Client: The target is a flavodoxin-like domain-containing protein, with this sequence: MRAAVVFFEGKNRAKTLEVAKGLAQGIESKGHQVDIIDGDRDVNSKLTMYQYIAVGASALTTFGGKIPEHVPKFLSNSGIIAGKRSFAFAVKGGLRIGKTLSTIMKAMEHEGMFLKYSEVLSSAVEAEAIGKRLHIE

The starting design is a 68-residue minibinder: NKVEELENFLLSLLKGRIEWKDSVSKLKKKGLLSEEDLKEAEQAIKDFWKFVDEIDKAIDEEIEKEAQ

The two are predicted to dock like this:
Amino acid sequence: MRAAVVFFEGKNRAKTLEVAKGLAQGIESKGHQVDIIDGDRDVNSKLTMYQYIAVGASALTTFGGKIPEHVPKFLSNSGIIAGKRSFAFAVKGGLRIGKTLSTIMKAMEHEGMFLKYSEVLSSAVEAEAIGKRLHIE
Amino acid sequence: NKVEELENFLLSLLKGRIEWKDSVSKLKKKGLLSEEDLKEAEQAIKDFWKFVDEIDKAIDEEIEKEAQ
Repeated sequence: MRAAVVFFEGKNRAKTLEVAKGLAQGIESKGHQVDIIDGDRDVNSKLTMYQYIAVGASALTTFGGKIPEHVPKFLSNSGIIAGKRSFAFAVKGGLRIGKTLSTIMKAMEHEGMFLKYSEVLSSAVEAEAIGKRLHIE
Repeated sequence: NKVEELENFLLSLLKGRIEWKDSVSKLKKKGLLSEEDLKEAEQAIKDFWKFVDEIDKAIDEEIEKEAQ
């Protein structure tokens, strides 16, 4: 199966990318193909071909939990994503991690994505462990 | 601390949202939900996000109080 891991950079792109790579490695270890997409850079990416979509972000600031308004715009312009099984994650790096995660989930549900899992992720090692346990099929 | 407790409560609500939706999906596949039941589930989704917005606002207000 093909999966996408879409990440939004937030304040700390390096950490957010490391977590996304860890998640992708965990999913790939189960025999799936995974593409990692930087939603802040590959703004015209289409997700129609993926059967499972993970979306993750870290907050724009240390003390607020906001994510870019670009996130909902990216999803609304990403092709056919309604009804797809999906995973929402927030990368730990600020005070309002719950706001970060809820904002991601709200945006994904607004597009009709079917959230099967959500998690706060702190490291690539944790993300890899989670990726190995996902039920993509 | 009050901010931390509310944040943990918010995280638990988000986890519960996924379990609720999964349960509704399973019942729908089994043919156990009427059209009226599905309409009520949709309204519950809207009410859930409104409640999450209220909790989010309360946390931000508490943070602002502690900053003064």

How does it sit on the target?

Consultant: Every structure and binding effect here is computed, and none is measured. The binder lays two helices against a target helix and the neighbouring strand and loops. All residues I number above 68 are the target's, and the rest are the binder's.

On the binder's first helix, E7 pairs with target R96 and hydrogen-bonds to the backbone of I97 and G98. L10 and L11 cover G98, L14 meets L101, S102 and M105, and I18 lies between M105 and the stretch from L115 to S118. R17 and K21 pair with E109, and D22 with K116. On the second helix, W49 rests against the target helix, D53 pairs with K106, and D56 and D60 with R96 and K99.

Client: Would a candidate with E7N, I18F, D22E and D60E bind more weakly than this baseline, or more strongly?

Consultant: Far more weakly, the prediction says. N7 keeps the hydrogen bond to target G98 but loses I97 and R96, and E60 forfeits the salt bridges to R96 and K99. F18 gains a backbone bond to K116 but leaves Y117 and S118, while E22 adds a salt bridge to R85. The losses around R96 may matter most, though no replacement is isolated.

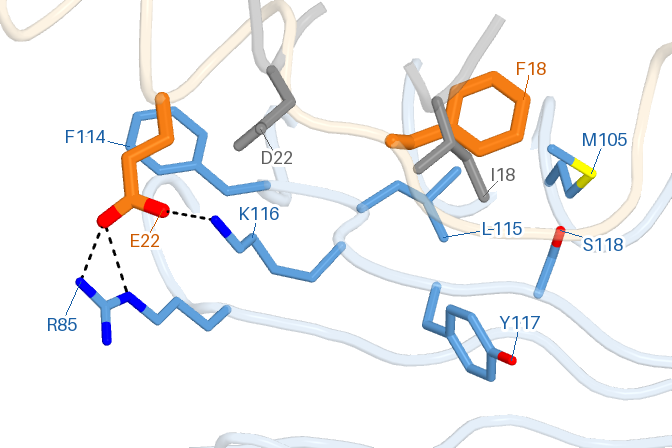
I18F and D22E, with old side chains gray and new ones orange, beside target residues in blue, including R85, M105 and K116. Here and below, any dashes link polar atoms that lie close in one sampled model; the text goes by what most predictions agree on, which may be fewer bonds.

Client: What's the verdict on S25A?

Consultant: Neutral, with predicted binding about unchanged. Serine and alanine both rest against target F114, so the hydroxyl seems dispensable. The baseline stays.

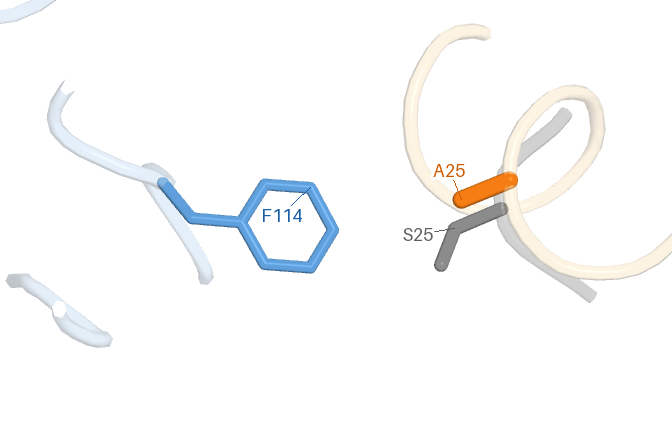
S25A beside target F114.

Client: Does the D56E candidate bind less or more avidly than the baseline?

Consultant: Less avidly, as modelled. E56 still touches target K99 and hydrogen-bonds to R96 and S102, but aspartate's salt bridges disappear. Binder D60 also loses K99, and I63 leaves R96. The longer side chain probably unsettles this cluster.

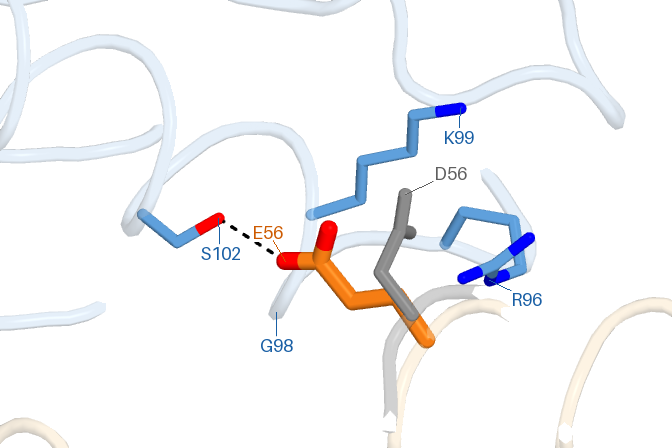
D56E among target R96, K99 and S102.

Client: Is the L14E candidate worse at binding?

Consultant: Yes, it is predicted to be worse. Glutamate keeps leucine's contacts with target L101, S102 and M105 and adds G98, but burying a charge in this largely nonpolar patch is probably costly.

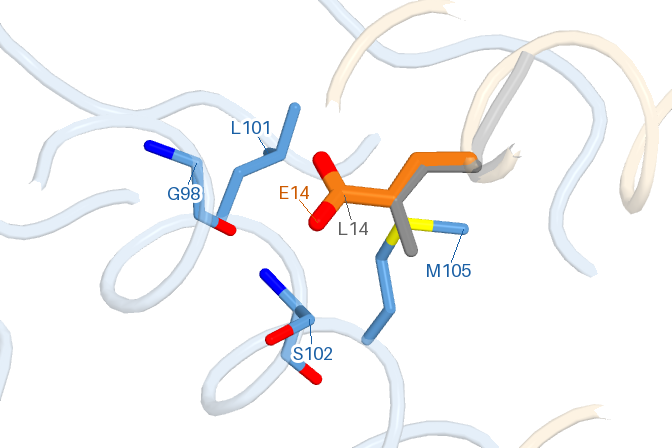
L14E against target G98, L101, S102 and M105.

Client: Does D56N make this a weaker binder?

Consultant: No, a stronger one by prediction, and it becomes the baseline. Asparagine trades the salt bridges for hydrogen bonds to target R96 and S102 while staying against K99. Its amide can both donate and accept hydrogen bonds without adding length, which may suit this spot.

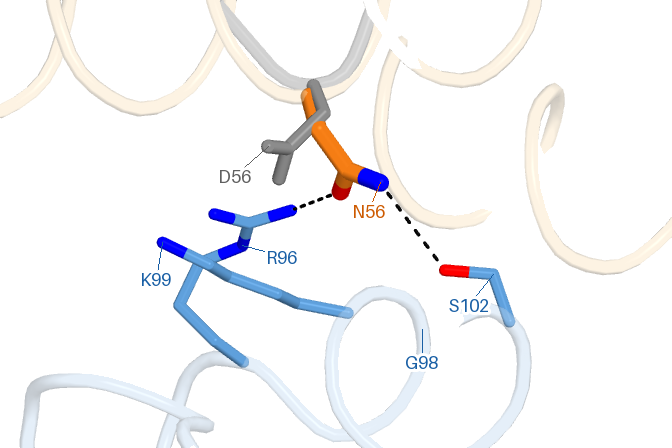
D56N among target R96, K99 and S102.

Client: After K21R, does binding go down?

Consultant: No, it is expected to stay level. Arginine keeps the salt bridge to target E109 and the contact with F114, exchanging a hydrogen bond to the M113 backbone for contact with L115. The baseline keeps lysine.

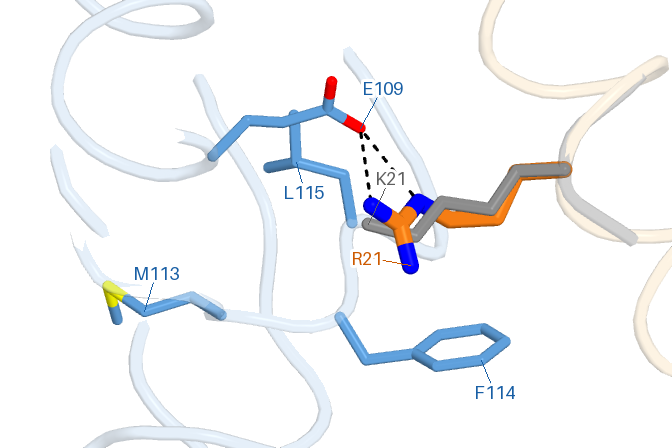
K21R near target E109, M113, F114 and L115.

Client: Would E7P, L10F, L14K and R17K together bind more weakly or more strongly?

Consultant: Far more weakly, by prediction. This candidate cannot be placed reliably on the target, so its contacts are unknown. Proline cannot reproduce E7's bonds to target R96, I97 and G98, and K14 would bring a charge to L101 and M105. Either could contribute, as could the other replacements.

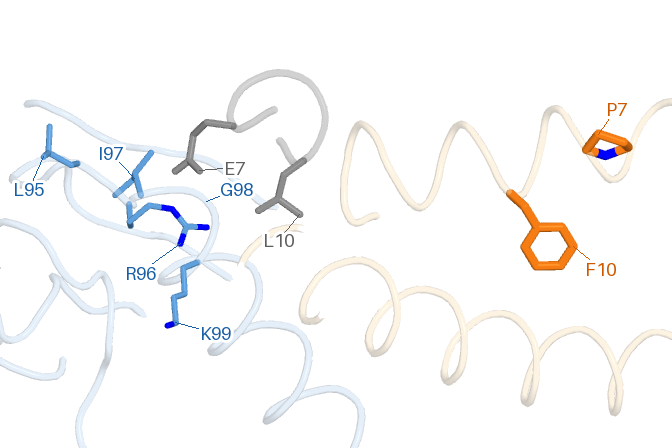
E7P and L10F, superimposed on the earlier design's pose, near target R96, I97 and G98.

Client: What's the verdict on L10A, K15Q, R17H and N56D?

Consultant: Unfavourable, with weaker predicted binding. A10 no longer reaches target G98, and Q15 loses lysine's hydrogen bond to the S118 backbone and salt bridge to E119. H17 swaps a salt bridge for a hydrogen bond to E109, while D56 regains a salt bridge to R96 but loses S102. Undoing D56N plausibly explains part of the decline.

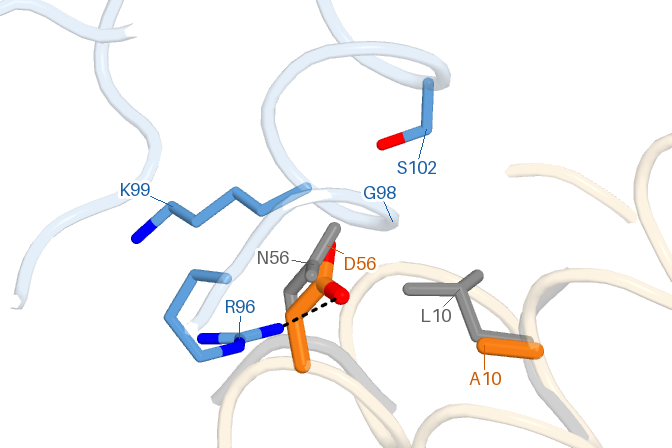
N56D and L10A near target R96, G98, K99 and S102.

Client: With V3A, R17H, K21R and S25A, does it bind less or more avidly?

Consultant: More avidly, as computed, so all four enter the baseline. H17 lies against target E109 and hydrogen-bonds to it, replacing arginine's salt bridge. R21 still pairs with E109 but loses M113 and F114. A25 stays on F114, and position 3 remains off the interface. K21R and S25A are each neutral alone, so H17 or the combination may be responsible, but nothing isolates the cause.

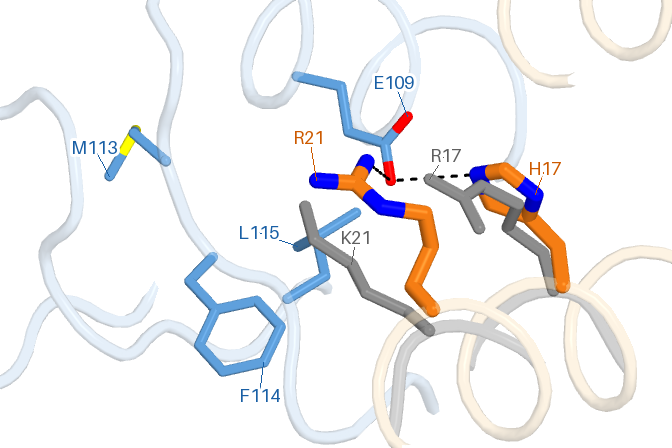
K21R and R17H near target E109, M113 and F114.

Client: Is the L11T candidate worse at binding than that baseline?

Consultant: Yes, it is modelled as worse. Leucine covers target G98, whereas threonine only grazes it. Glycine leaves the target's backbone exposed, and a longer nonpolar side chain probably fills that space better.

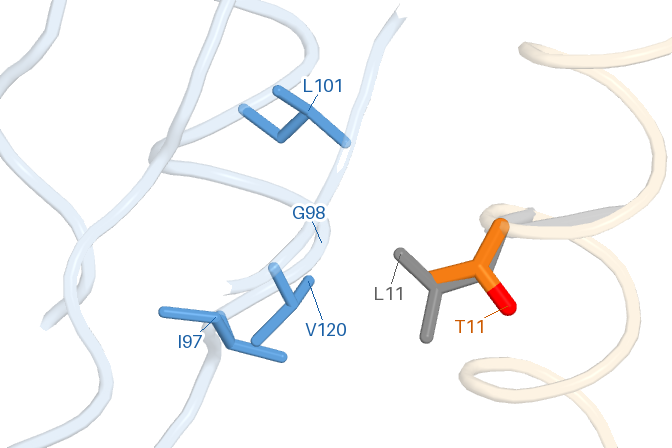
L11T near target I97, G98, L101 and V120.

Client: Does K57E make it a weaker binder?

Consultant: No, predicted binding is essentially unchanged. Neither side chain at this second-helix position makes lasting contact with the target, and K57 stays.

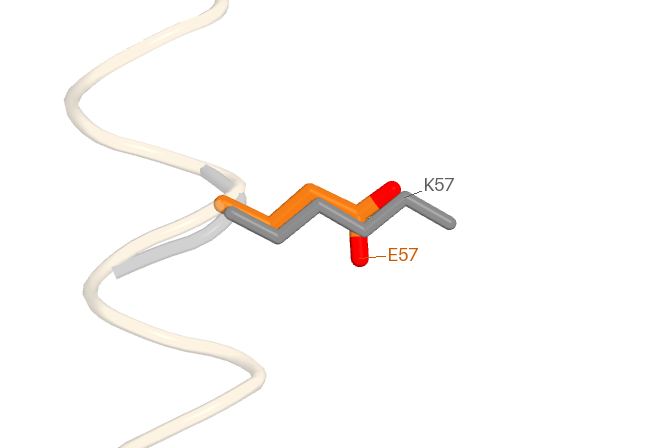
K57E, with no target residue near enough to show.

Client: After H17K, I18W, D22S and W49Q, does binding go down?

Consultant: Yes, it is predicted to fall sharply. Q49 keeps a hydrogen bond to target E109 but loses tryptophan's broad contact with S102, M105, K106 and E109. K17 leaves E109 for Y117, and S22 gives up the K116 salt bridge. W18 gains hydrogen bonds to K116 and S118, apparently too little to compensate. The blame cannot be apportioned.

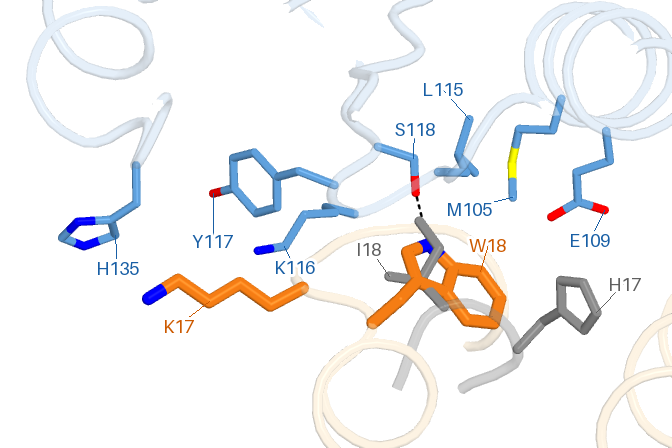
I18W and H17K near target M105, E109, K116, Y117 and S118.

Client: Would S12E, L14F, K15Q and N56E give weaker or stronger binding?

Consultant: Much weaker, as modelled. E56 keeps target S102 and pairs with K99, but loses R96, while binder D60 loses K99. F14 adds contact with G98 as binder L10 leaves it and E7 loses I97, which suggests crowding. Q15 holds S118 but drops E119, and position 12 stays clear of the target. Glutamate at 56 is a suspect, given its earlier result alone.

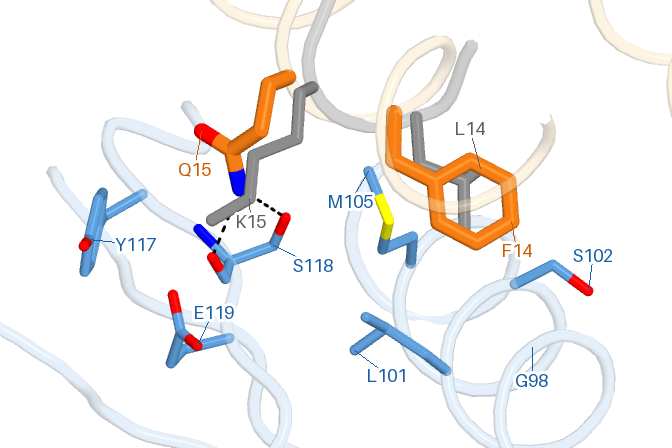
L14F and K15Q near target G98, L101, M105, S118 and E119.

Client: What's the verdict on K15R?

Consultant: Neutral, with computed binding about the same, so K15 stays. Arginine loses the hydrogen bond to the backbone of target S118 and the salt bridge to E119, and finds no lasting partner instead. Those bonds apparently contribute little.

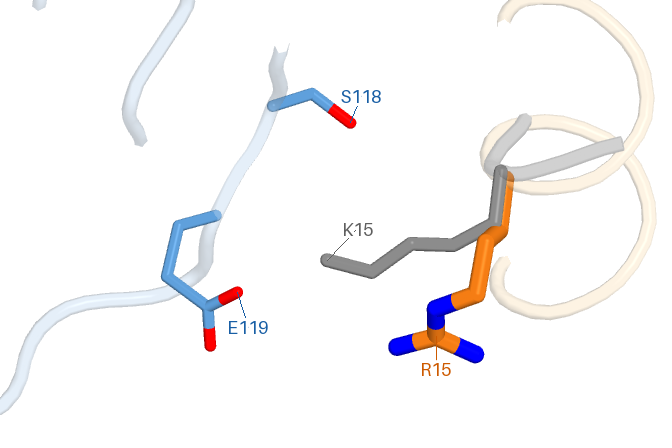
K15R near target S118 and E119.

Client: Does a candidate with L14F, R21Q, I45V and I59V bind less or more avidly?

Consultant: Less avidly, by prediction. F14 again extends to target G98, and binder E7 again loses I97. Q21 reduces the E109 salt bridge to a hydrogen bond. The valines behave like the isoleucines, with V45 skimming E109 and V59 touching R96. Excess bulk at 14 or lost charge at 21 could explain it.

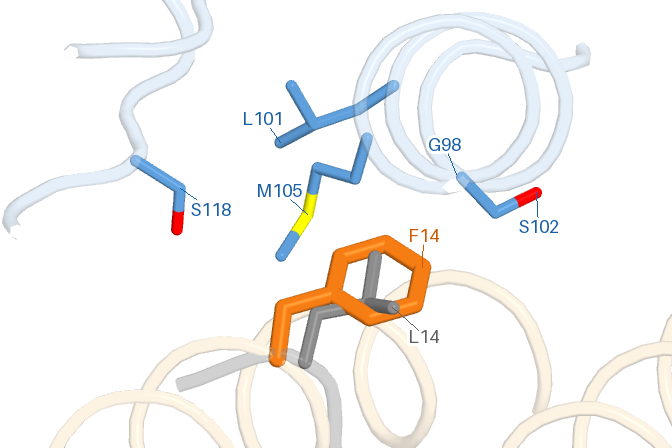
L14F against target G98, L101, S102 and M105.

Client: Is a candidate with D22E, E36K, A41V and E61K worse at binding?

Consultant: No, it is predicted to be better, and it becomes the baseline. E22 pairs with target K116 just as aspartate does, and the other replacements lie on the second helix without persistent target contact. The contacts don't explain this gain.

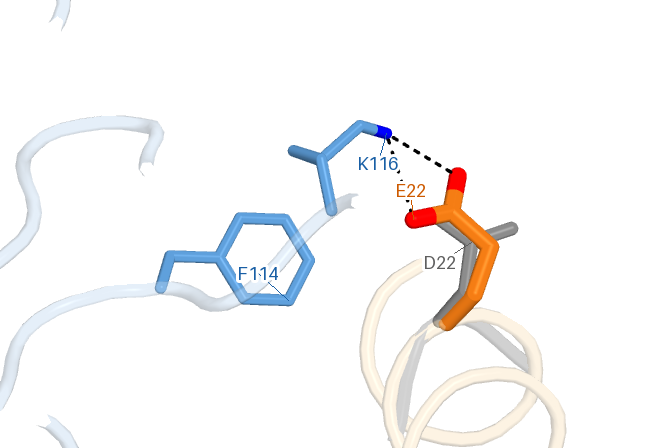
D22E beside target F114 and K116.

Client: Do E22D, A25E, Q43K and N56E make it a weaker binder?

Consultant: Yes, far weaker, as modelled. E56 keeps target K99 and S102 but loses the hydrogen bond to R96. D22 still pairs with K116, E25 still rests on F114, and position 43 stays off the interface. Binder D60 loses its K99 salt bridge, as it does in every candidate with glutamate at 56. That points to N56E, though a new charge beside nonpolar F114 could also hurt.

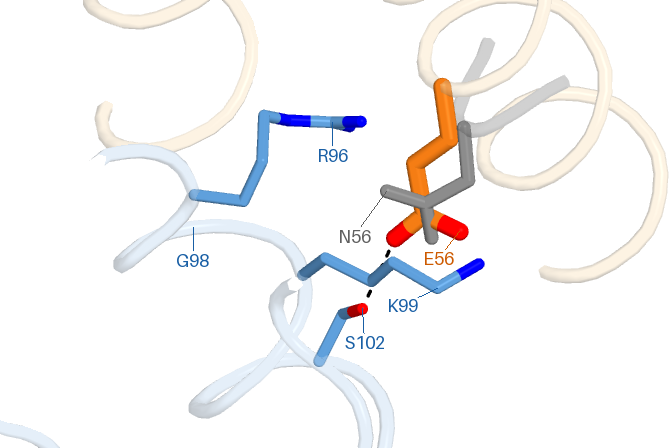
N56E among target R96, K99 and S102.

Client: After H17K alone, does binding go down?

Consultant: Yes, it is expected to drop, so histidine stays. Lysine forms a salt bridge with target E109 in place of histidine's hydrogen bond and close contact, and binder W49 no longer lies against E109. The compact ring may hold E109 where W49 can meet it, which seems worth more than another charge pair.

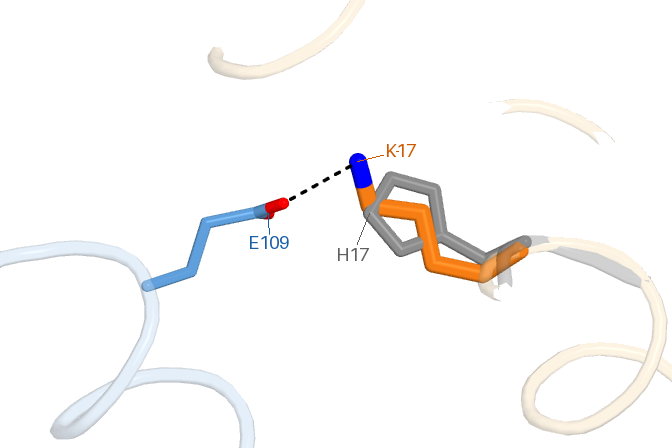
H17K beside target E109.

Client: Would K57E, made on the present baseline, give weaker or stronger binding?

Consultant: Probably neither, as the predictions are roughly equal. Position 57 again has no enduring contact with the target, whichever charge it carries, and the baseline keeps lysine.

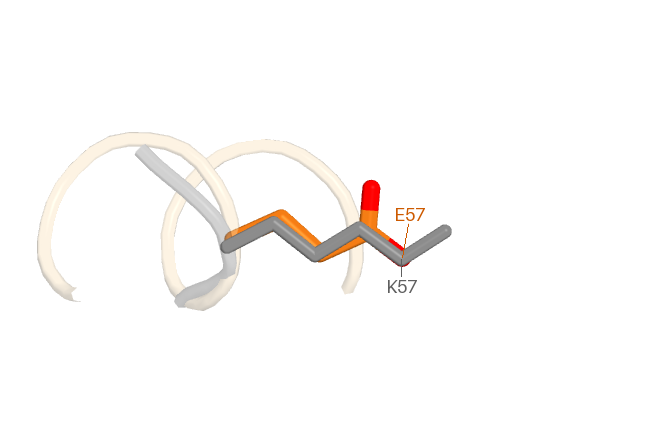
K57E, with no target residue within range of the view.

Client: Which design comes out best overall?

Consultant: The one carrying V3A, R17H, K21R, D22E, S25A, E36K, A41V, D56N and E61K. It is predicted to bind far better than the starting design, with a confidently modelled interface. Its sequence is: NKAEELENFLLSLLKGHIEWRESVAKLKKKGLLSEKDLKEVEQAIKDFWKFVDEINKAIDKEIEKEAQ

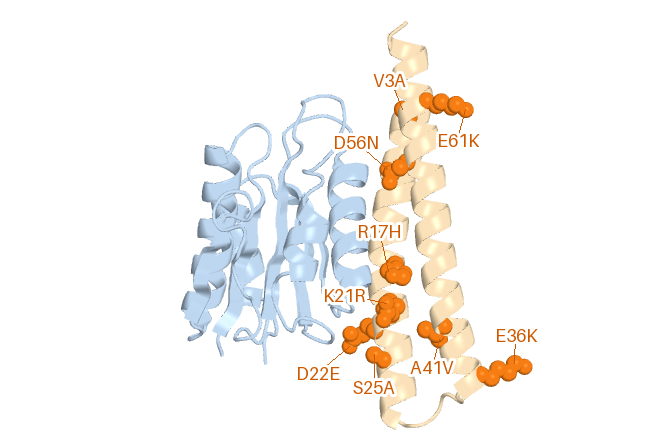
The whole final complex, with the target pale blue, the binder pale orange and side chains that differ from the start as orange spheres.

Client: What does this target want from a binder?

Consultant: The predictions favour a nonpolar centre edged with polar partners. Leucines at binder positions 10, 11 and 14 cover the target helix from G98 to M105, I18 spans M105 and the adjacent strand, and W49 lays a broad ring along S102 to E109. Single replacements support L11 and L14 directly, while the case for L10, I18 and W49 rests on contacts and combined changes.

Around target R96 and K99, they favour acidic E7 and D60 with a short, neutral asparagine at 56. Target E109 is best met by histidine at 17 and a positive side chain at 21, while acids at 22 and 53 pair with K116 and K106. Lysine or arginine at 15, serine or alanine at 25, and either charge at 57 serve about equally.

They argue against glutamate at 56, threonine at 11, lysine at 17, and a charge, or possibly extra bulk, at 14. On this surface, a side chain's length and fit appear to count for more than an additional salt bridge.